# Side-chain substitutions in a nanobody against a bacterial DUF559 protein

The site on this bacterial DUF559 domain-containing protein poses a mixed chemical problem. Its helices and loops present aromatic rings, small hydroxyl groups and charged side chains, so a binder must cover nonpolar surface without stranding polar atoms. All structures and binding effects described here are computed, not measured.

Target: MPSNNHYNKHLKHPAKRLRNEMTKAEASLWKYILSKRQVYGQQFRRQRPIDNYIVDFVCLPLKLIIEVDGITHTYEEVTENDKIRQLKLESLGFKVIRFTDEEVSTSISSVYRNIAYEVEVLMAKIQNE

Starting nanobody: QVQLVESGGGLVQAGGSLRLSCAASGFTYDDIITRWYRQAPGKEREWVAAIDSVNGSTYYADSVKGRFTISRDNAKNTVYLQMNSLKPEDTAVYYCNVLEFGGGIVVGEYWGQGTQVTVSA

Computed backbone of the complex, before any changes:
């Protein structure tokens, strides 16, 4: 078993490198939507290690993960790993929402509103708990 | 060219009210998010409130919720921030910011010059 339930030290260095290598879509999402507390004052983090995975973006107080999916050459293997990844992250209490590179690149206004809606819903749940 | 002009700042006693205005002109599209930020001396700029031109949704930072109200007058292309029950900790330069979308993408982000709000004890 990992020595840390939610942090794997073997992912520390790869996570740092990935934060330096964001895609164009990820960079736009960060710049225009997530950085500088632009959505309800919520702080997002980039390329954060969670359990055995590195997630694209996360708001830890809300347990909201946002992922931007690119095209892959090994669909069956990626699909199986995606299922395992999502089930594990959800078992830790995270909500995962996903956008394609194309959605971010061509429809970022809709992505903005979708994220704002999800954040609002999650904030309301926490306030009522 | 896009211009944002803030006004309505000033000196007010604690418990008082002010209404800030952000008059906007020069946008190509009507799909915008208007936001207020504030920056106190020695502190990072912080988000205060936002209004979405398309669906009318309003959003507030926890520190101002229930005291501040953001609204939009479409006929004047002006967004207001009604600030009630002001506290000394609300003292800051308040900035208007606009994120403009066109064809689903960002076509611009714009900042005003800021307006000073000072709340005395």
């Amino acid at each position: 078993m990992p020595s840390n339930n939610h942090y794997n030290k073997h992912l520390k260095h790869p996570a740092k490198r990935l934060r330096n290598e964001m895609t164009k879509a990820e960079a736009s999402l960060w710049k225009y939507i997530l950085s500088k507390r632009q959505v309800y004052g919520q702080q997002f983090r980039r390329q954060r290690p969670i359990d055995n995975y590195i997630v694209d973006f996360v708001c830890l107080p809300l347990k909201l993960i946002i992922e931007v999916d690119g095209i892959t050459h090994t669909y069956e293997e990626v699909t199986e790993n995606d299922k395992i990844r999502q089930l594990k992250l959800e078992s830790l209490g995270f909500k995962v929402i996903r956008f394609t590179d194309e959605e971010v690149s061509t429809s970022i206004s809709s992505v903005y509103r979708n994220i704002a809606y999800e954040v609002e819903v999650l904030m309301a749940k926490i306030q009522n708990e | 060219q896009v211009q944002l002009v803030e006004s309505g700042g000033g000196l007010v006693q604690a418990g008082g009210s002010l209404r800030l205005s952000c008059a906007a002109s020069g946008f190509t599209y009507d799909d915008i998010i208007t936001r207020w930020y504030r920056q106190a001396p020695g502190k990072e700029r912080e988000w205060v409130a936002a209004i979405d031109s398309v669906n009318g949704s309003t959003y507030y930072a926890d520190s101002v919720k229930g005291r501040f109200t953001i609204s939009r007058d479409n006929a004047k292309n002006t967004v207001y921030l009604q600030m009630n029950s002001l506290k000394p900790e609300d003292t800051a330069v308040y900035y208007c910011n606009v994120l403009e979308f066109g064809g689903g993408i960002v076509v611009g982000e714009y900042w005003g010059q800021g307006t000073q709000v000072t709340v005395s004890a």

Numbering is sequential along each chain, not an antibody scheme. Each step modifies the parent sequence, the best design so far. Substituted residues always belong to the binder.

## 1. Positions 52 and 106

Glutamate goes in place of Asp52 (CDR2), which forms a salt bridge with target Arg113, and leucine in place of Val106 (CDR3), which rests on target Tyr32. The computed effect on binding is strongly negative. No reliable pose emerges. Both side chains grow by one carbon, which may misalign the charge pair or crowd the ring.

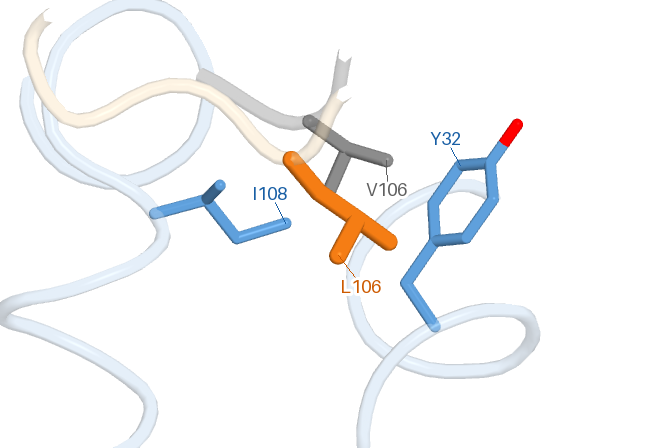
Leucine in place of Val106 near target Tyr32 and Ile108, with the old side chain gray, the new one orange and target residues blue. In every panel, a dashed line is a polar contact in that particular model; a bond that most other predictions lack is treated as absent in the text.

## 2. Positions 33 and 35

In CDR1, phenylalanine goes in place of Ile33, which lies against target Tyr112, and isoleucine in place of Arg35, which hydrogen-bonds to target Gln38. The predicted grip loosens sharply. The complex cannot be modelled with confidence. Isoleucine cannot supply the hydrogen bond, and the ring may be too bulky.

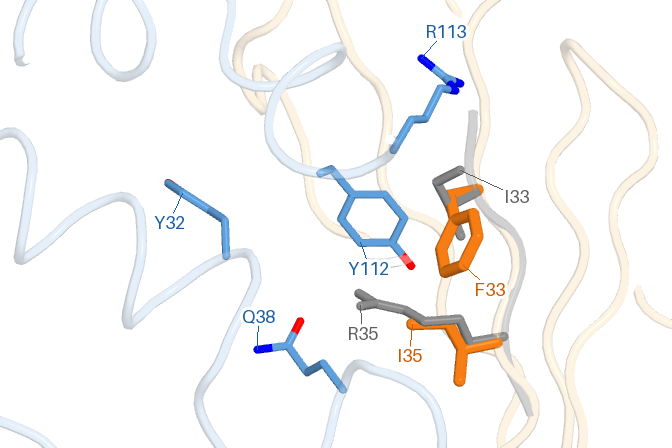
Phenylalanine 33 and isoleucine 35, laid onto the parent's pose, with target Tyr32, Gln38, Tyr112 and Arg113.

## 3. Positions 31 and 58

This step puts lysine in place of Asp31 (CDR1), another salt-bridge partner of target Arg113, and methionine in place of Thr58 (CDR2), which has no steady contact. With these in place, the nanobody is expected to bind far worse. Its placement becomes uncertain, plausibly because a positive charge now faces the arginine.

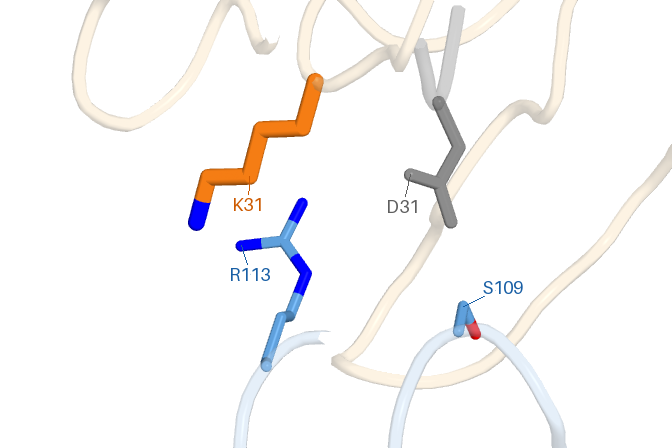
Lysine in place of Asp31, with target Ser109 and Arg113.

## 4. Positions 31 and 52

Serine in place of Asp31 and leucine in place of Asp52 alter both partners of target Arg113. Against the parent sequence, the computed result is strongly negative. No dependable pose is found. Neither new residue is charged, so the arginine probably goes uncompensated.

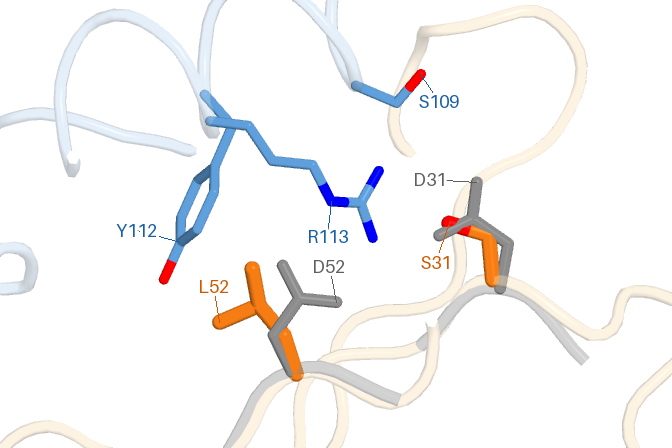
Serine 31 and leucine 52, laid onto the parent's pose, with target Ser109, Tyr112 and Arg113.

## 5. Positions 99 and 104

In CDR3, isoleucine goes in place of Leu99, which touches target Tyr32 and Tyr112. Arginine goes in place of Gly104, whose backbone hydrogen-bonds to that of target Ile108 and Ser109. The modelled hold weakens greatly. The binding geometry is unresolved; earlier branching at 99 or a long cation at 104 could disturb the loop.

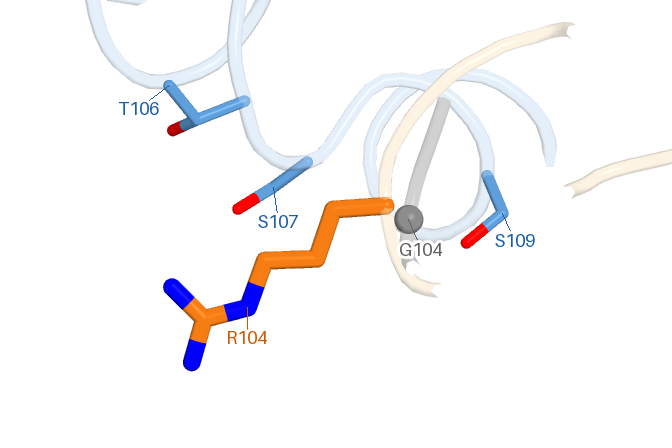
Arginine in place of Gly104, with target Thr106, Ser107 and Ser109.

## 6. Positions 31 and 99

Glutamine goes in place of Asp31, which pairs with target Arg113, and tryptophan in place of Leu99, which meets target Tyr32 and Tyr112. This variant is predicted to bind much worse. It finds no convincing pose. Every variant lacking Asp31 shares this result, suggesting that the charge matters, although the large indole may also clash.

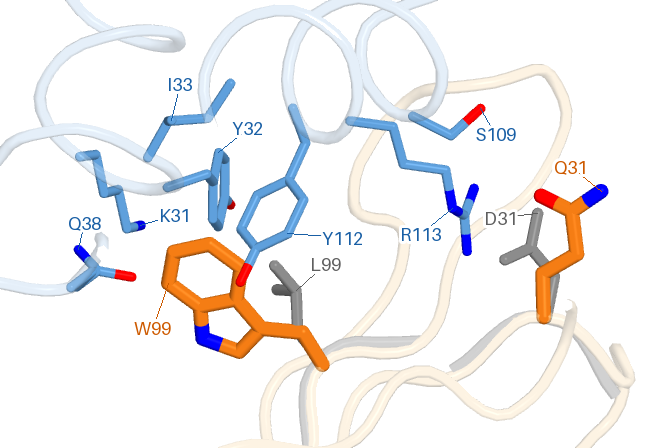
Tryptophan 99 and glutamine 31, laid onto the parent's pose, with target residues including Tyr32, Tyr112 and Arg113.

## 7. Positions 54 and 105

Threonine goes in place of Val54 (CDR2), which leans on target Arg113, and serine in place of Ile105 (CDR3), which covers target Thr106. The computed change is negative for binding. Thr54 hydrogen-bonds to Arg113, and binder Ser105 to the backbone of target Ser105. Gly104 adds a backbone bond to target Ser107, and Val106 reaches target Ile108. These gains apparently fail to repay the lost nonpolar packing.

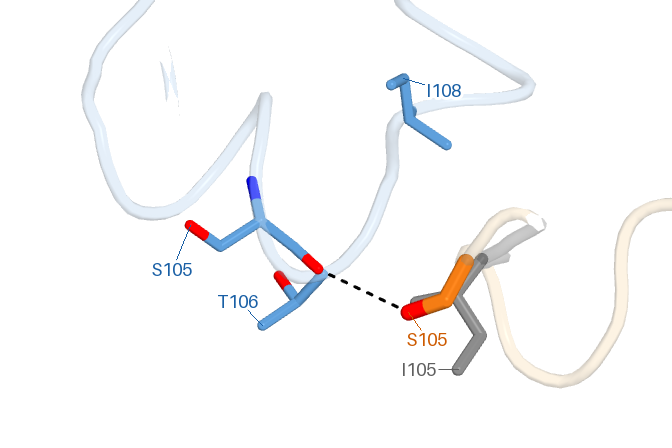
Serine in place of Ile105, with target Ser105, Thr106 and Ile108.

## 8. Positions 58 and 106

Here phenylalanine goes in place of the noncontacting Thr58, and leucine in place of Val106, beside target Tyr32. The predicted grip loosens. Phe58 makes no steady contact and Leu106 keeps Tyr32, but binder Phe101 loses target Tyr112, which may explain the decline. Because a pose survives with Leu106, Glu52 is the likelier problem in step 1.

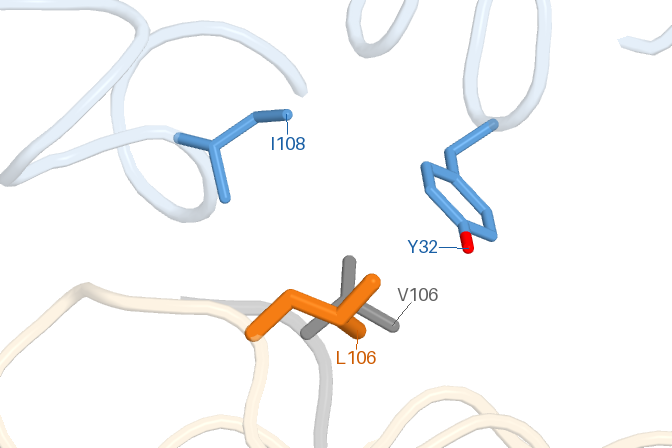
Leucine in place of Val106, with target Tyr32 and Ile108.

## 9. Positions 33 and 106

The substitutions are alanine in place of Ile33, against target Tyr112, and tyrosine in place of Val106, against target Tyr32. The nanobody is expected to bind worse. Both contacts persist, and Phe101 gains target Ile33. Alanine probably covers Tyr112 less fully, though its effect is not isolated.

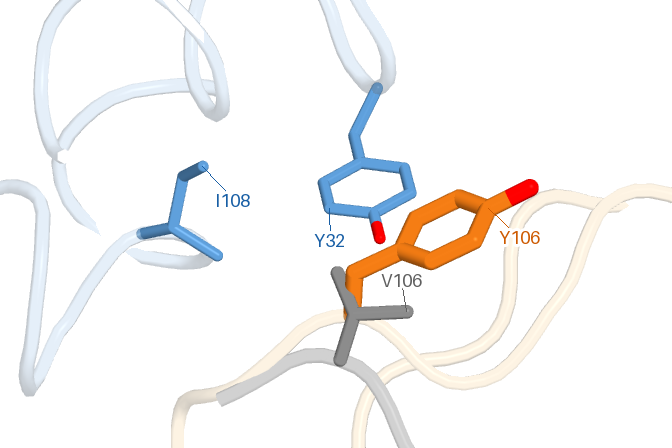
Tyrosine in place of Val106, with target Tyr32 and Ile108.

## 10. Positions 59 and 104

Phenylalanine goes in place of Tyr59 (CDR2), which lies on target Tyr40, and tyrosine in place of Gly104, backbone-bonded to target Ile108 and Ser109. The computed outcome is unfavorable. Phe59 retains Tyr40, Tyr104 keeps the backbone bonds while touching target Ser107, and Val106 gains target Ile108. These contacts do not explain the decline; the lost hydroxyl or lost glycine flexibility might.

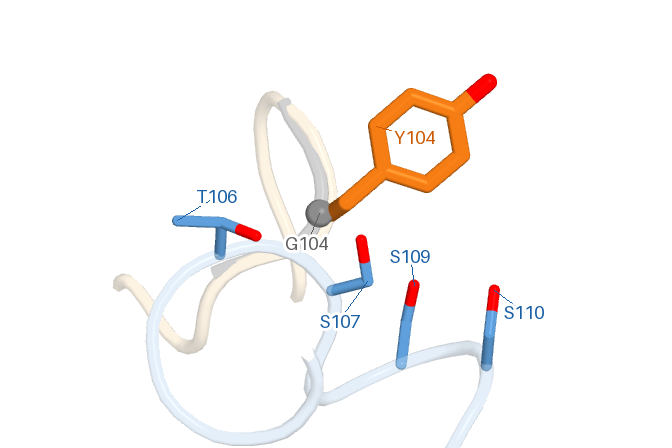
Tyrosine in place of Gly104, with target Thr106, Ser107, Ser109 and Ser110.

## 11. Positions 33 and 105

This step puts arginine in place of Ile33, which contacts target Tyr112, and serine in place of Ile105, which contacts target Thr106. The modelled grip slackens markedly. No pose is trustworthy. The serine allows one in step 7, so suspicion falls on the long, positive side chain near target Arg113.

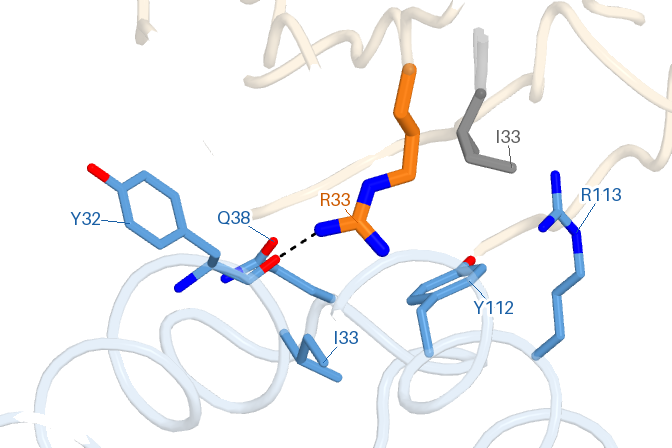
Arginine in place of Ile33, with target residues including Tyr112 and Arg113.

## 12. Positions 58 and 59

Isoleucine goes in place of Thr58, which stays clear of the target, and asparagine in place of Tyr59, which rests on target Tyr40. The nanobody is predicted to bind better, and this variant becomes the parent sequence. Asn59 stays against Tyr40 and adds a hydrogen bond to it, while Leu99 loses target Tyr112. The compact amide is the likelier contributor, since Ile58 makes no steady contact, but an indirect effect remains possible.

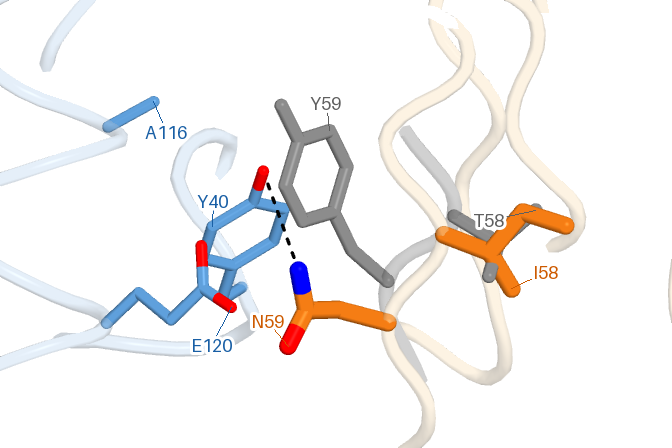
Asparagine in place of Tyr59 and isoleucine in place of Thr58, with target Tyr40, Ala116 and Glu120.

## 13. Positions 105 and 106

Leucine goes in place of Ile105, on target Thr106, and tyrosine in place of Val106, on target Tyr32. The computed effect is positive for binding, and both substitutions carry forward. Each keeps its partner, while Leu99 regains target Tyr112 and Phe101 reaches target Ile33. CDR3 seems to seat more fully. Tyr106 also appears in the unfavorable step 9, so its value may depend on its neighbors.

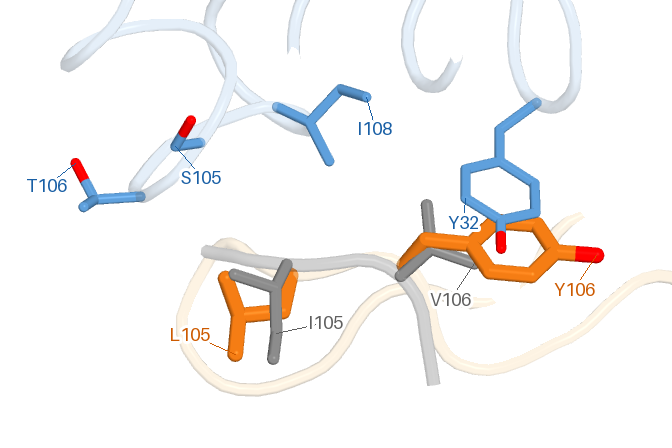
Leucine in place of Ile105 and tyrosine in place of Val106, with target Tyr32, Ser105, Thr106 and Ile108.

## 14. Positions 59 and 106

Glycine goes in place of Asn59, which hydrogen-bonds to target Tyr40 and also touches target Glu120, and asparagine in place of Tyr106, on target Tyr32. The predicted hold weakens, so the parent sequence stands. Gly59 only grazes Tyr40, and Asn106 has no lasting contact. Leu105 leaves target Thr106, and Gly104 trades its backbone bond to target Ser109 for one to Thr106. Binder Arg35 settles against target Gln38 and binder Tyr37 bonds to the backbone of target Arg37, apparently without offsetting the uncovered tyrosines.

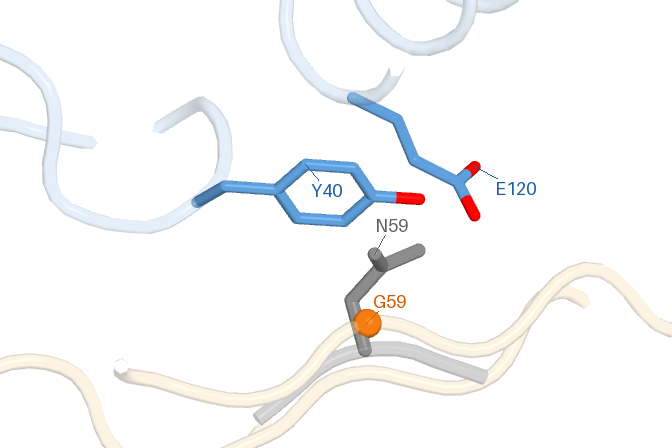
Glycine in place of Asn59, with target Tyr40 and Glu120.

## 15. Positions 33 and 54

Leucine goes in place of Ile33, against target Tyr112, and threonine in place of Val54, against target Arg113. The nanobody is expected to bind worse, and neither substitution is kept. Both contacts remain and Thr54 adds a hydrogen bond to Arg113, but Leu99 loses Tyr112. Step 12 tolerates that same loss, so the cause is unclear. As in step 7, the added hydroxyl may not repay its removal from water.

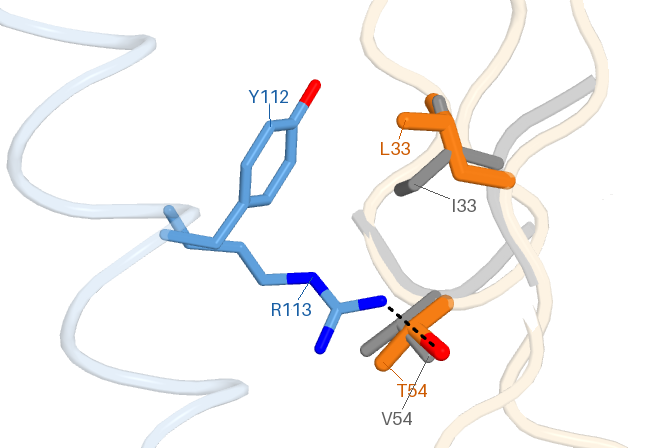
Leucine in place of Ile33 and threonine in place of Val54, with target Tyr112 and Arg113.

## The resulting design

The best design comes from step 13 and carries Ile58, Asn59, Leu105 and Tyr106. It is predicted to bind far better than the starting nanobody, with a confidently modelled interface.

Final nanobody: QVQLVESGGGLVQAGGSLRLSCAASGFTYDDIITRWYRQAPGKEREWVAAIDSVNGSINYADSVKGRFTISRDNAKNTVYLQMNSLKPEDTAVYYCNVLEFGGGLYVGEYWGQGTQVTVSA

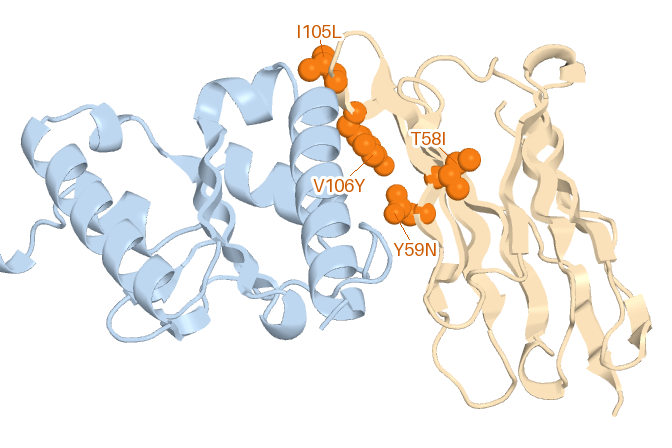
The whole final complex, with the target pale blue, the binder pale orange and side chains that differ from the start as orange spheres.

## What this target wants from a binder

The predictions favor aspartates at binder positions 31 and 52, with nonpolar Val54, around target Arg113. They favor hydrophobic cover of target Tyr112 by binder Ile33, Leu99 and Phe101. Target Tyr40 suits a small amide at 59 alongside Ala50 and framework Trp47, while Arg35 bonds to the backbone of target Gln38. In CDR3, the preferred arrangement has Gly104 bonding to the backbone of target Ile108 and Ser109, leucine at 105 on target Thr106, and tyrosine at 106 on target Tyr32.

Because substitutions come in pairs, these individual preferences are inferences. The predictions argue against removing either aspartate, adding positive charge near Arg113, resizing residues 33, 99 or 104, and exchanging nonpolar packing for hydroxyl groups at 54 or 105.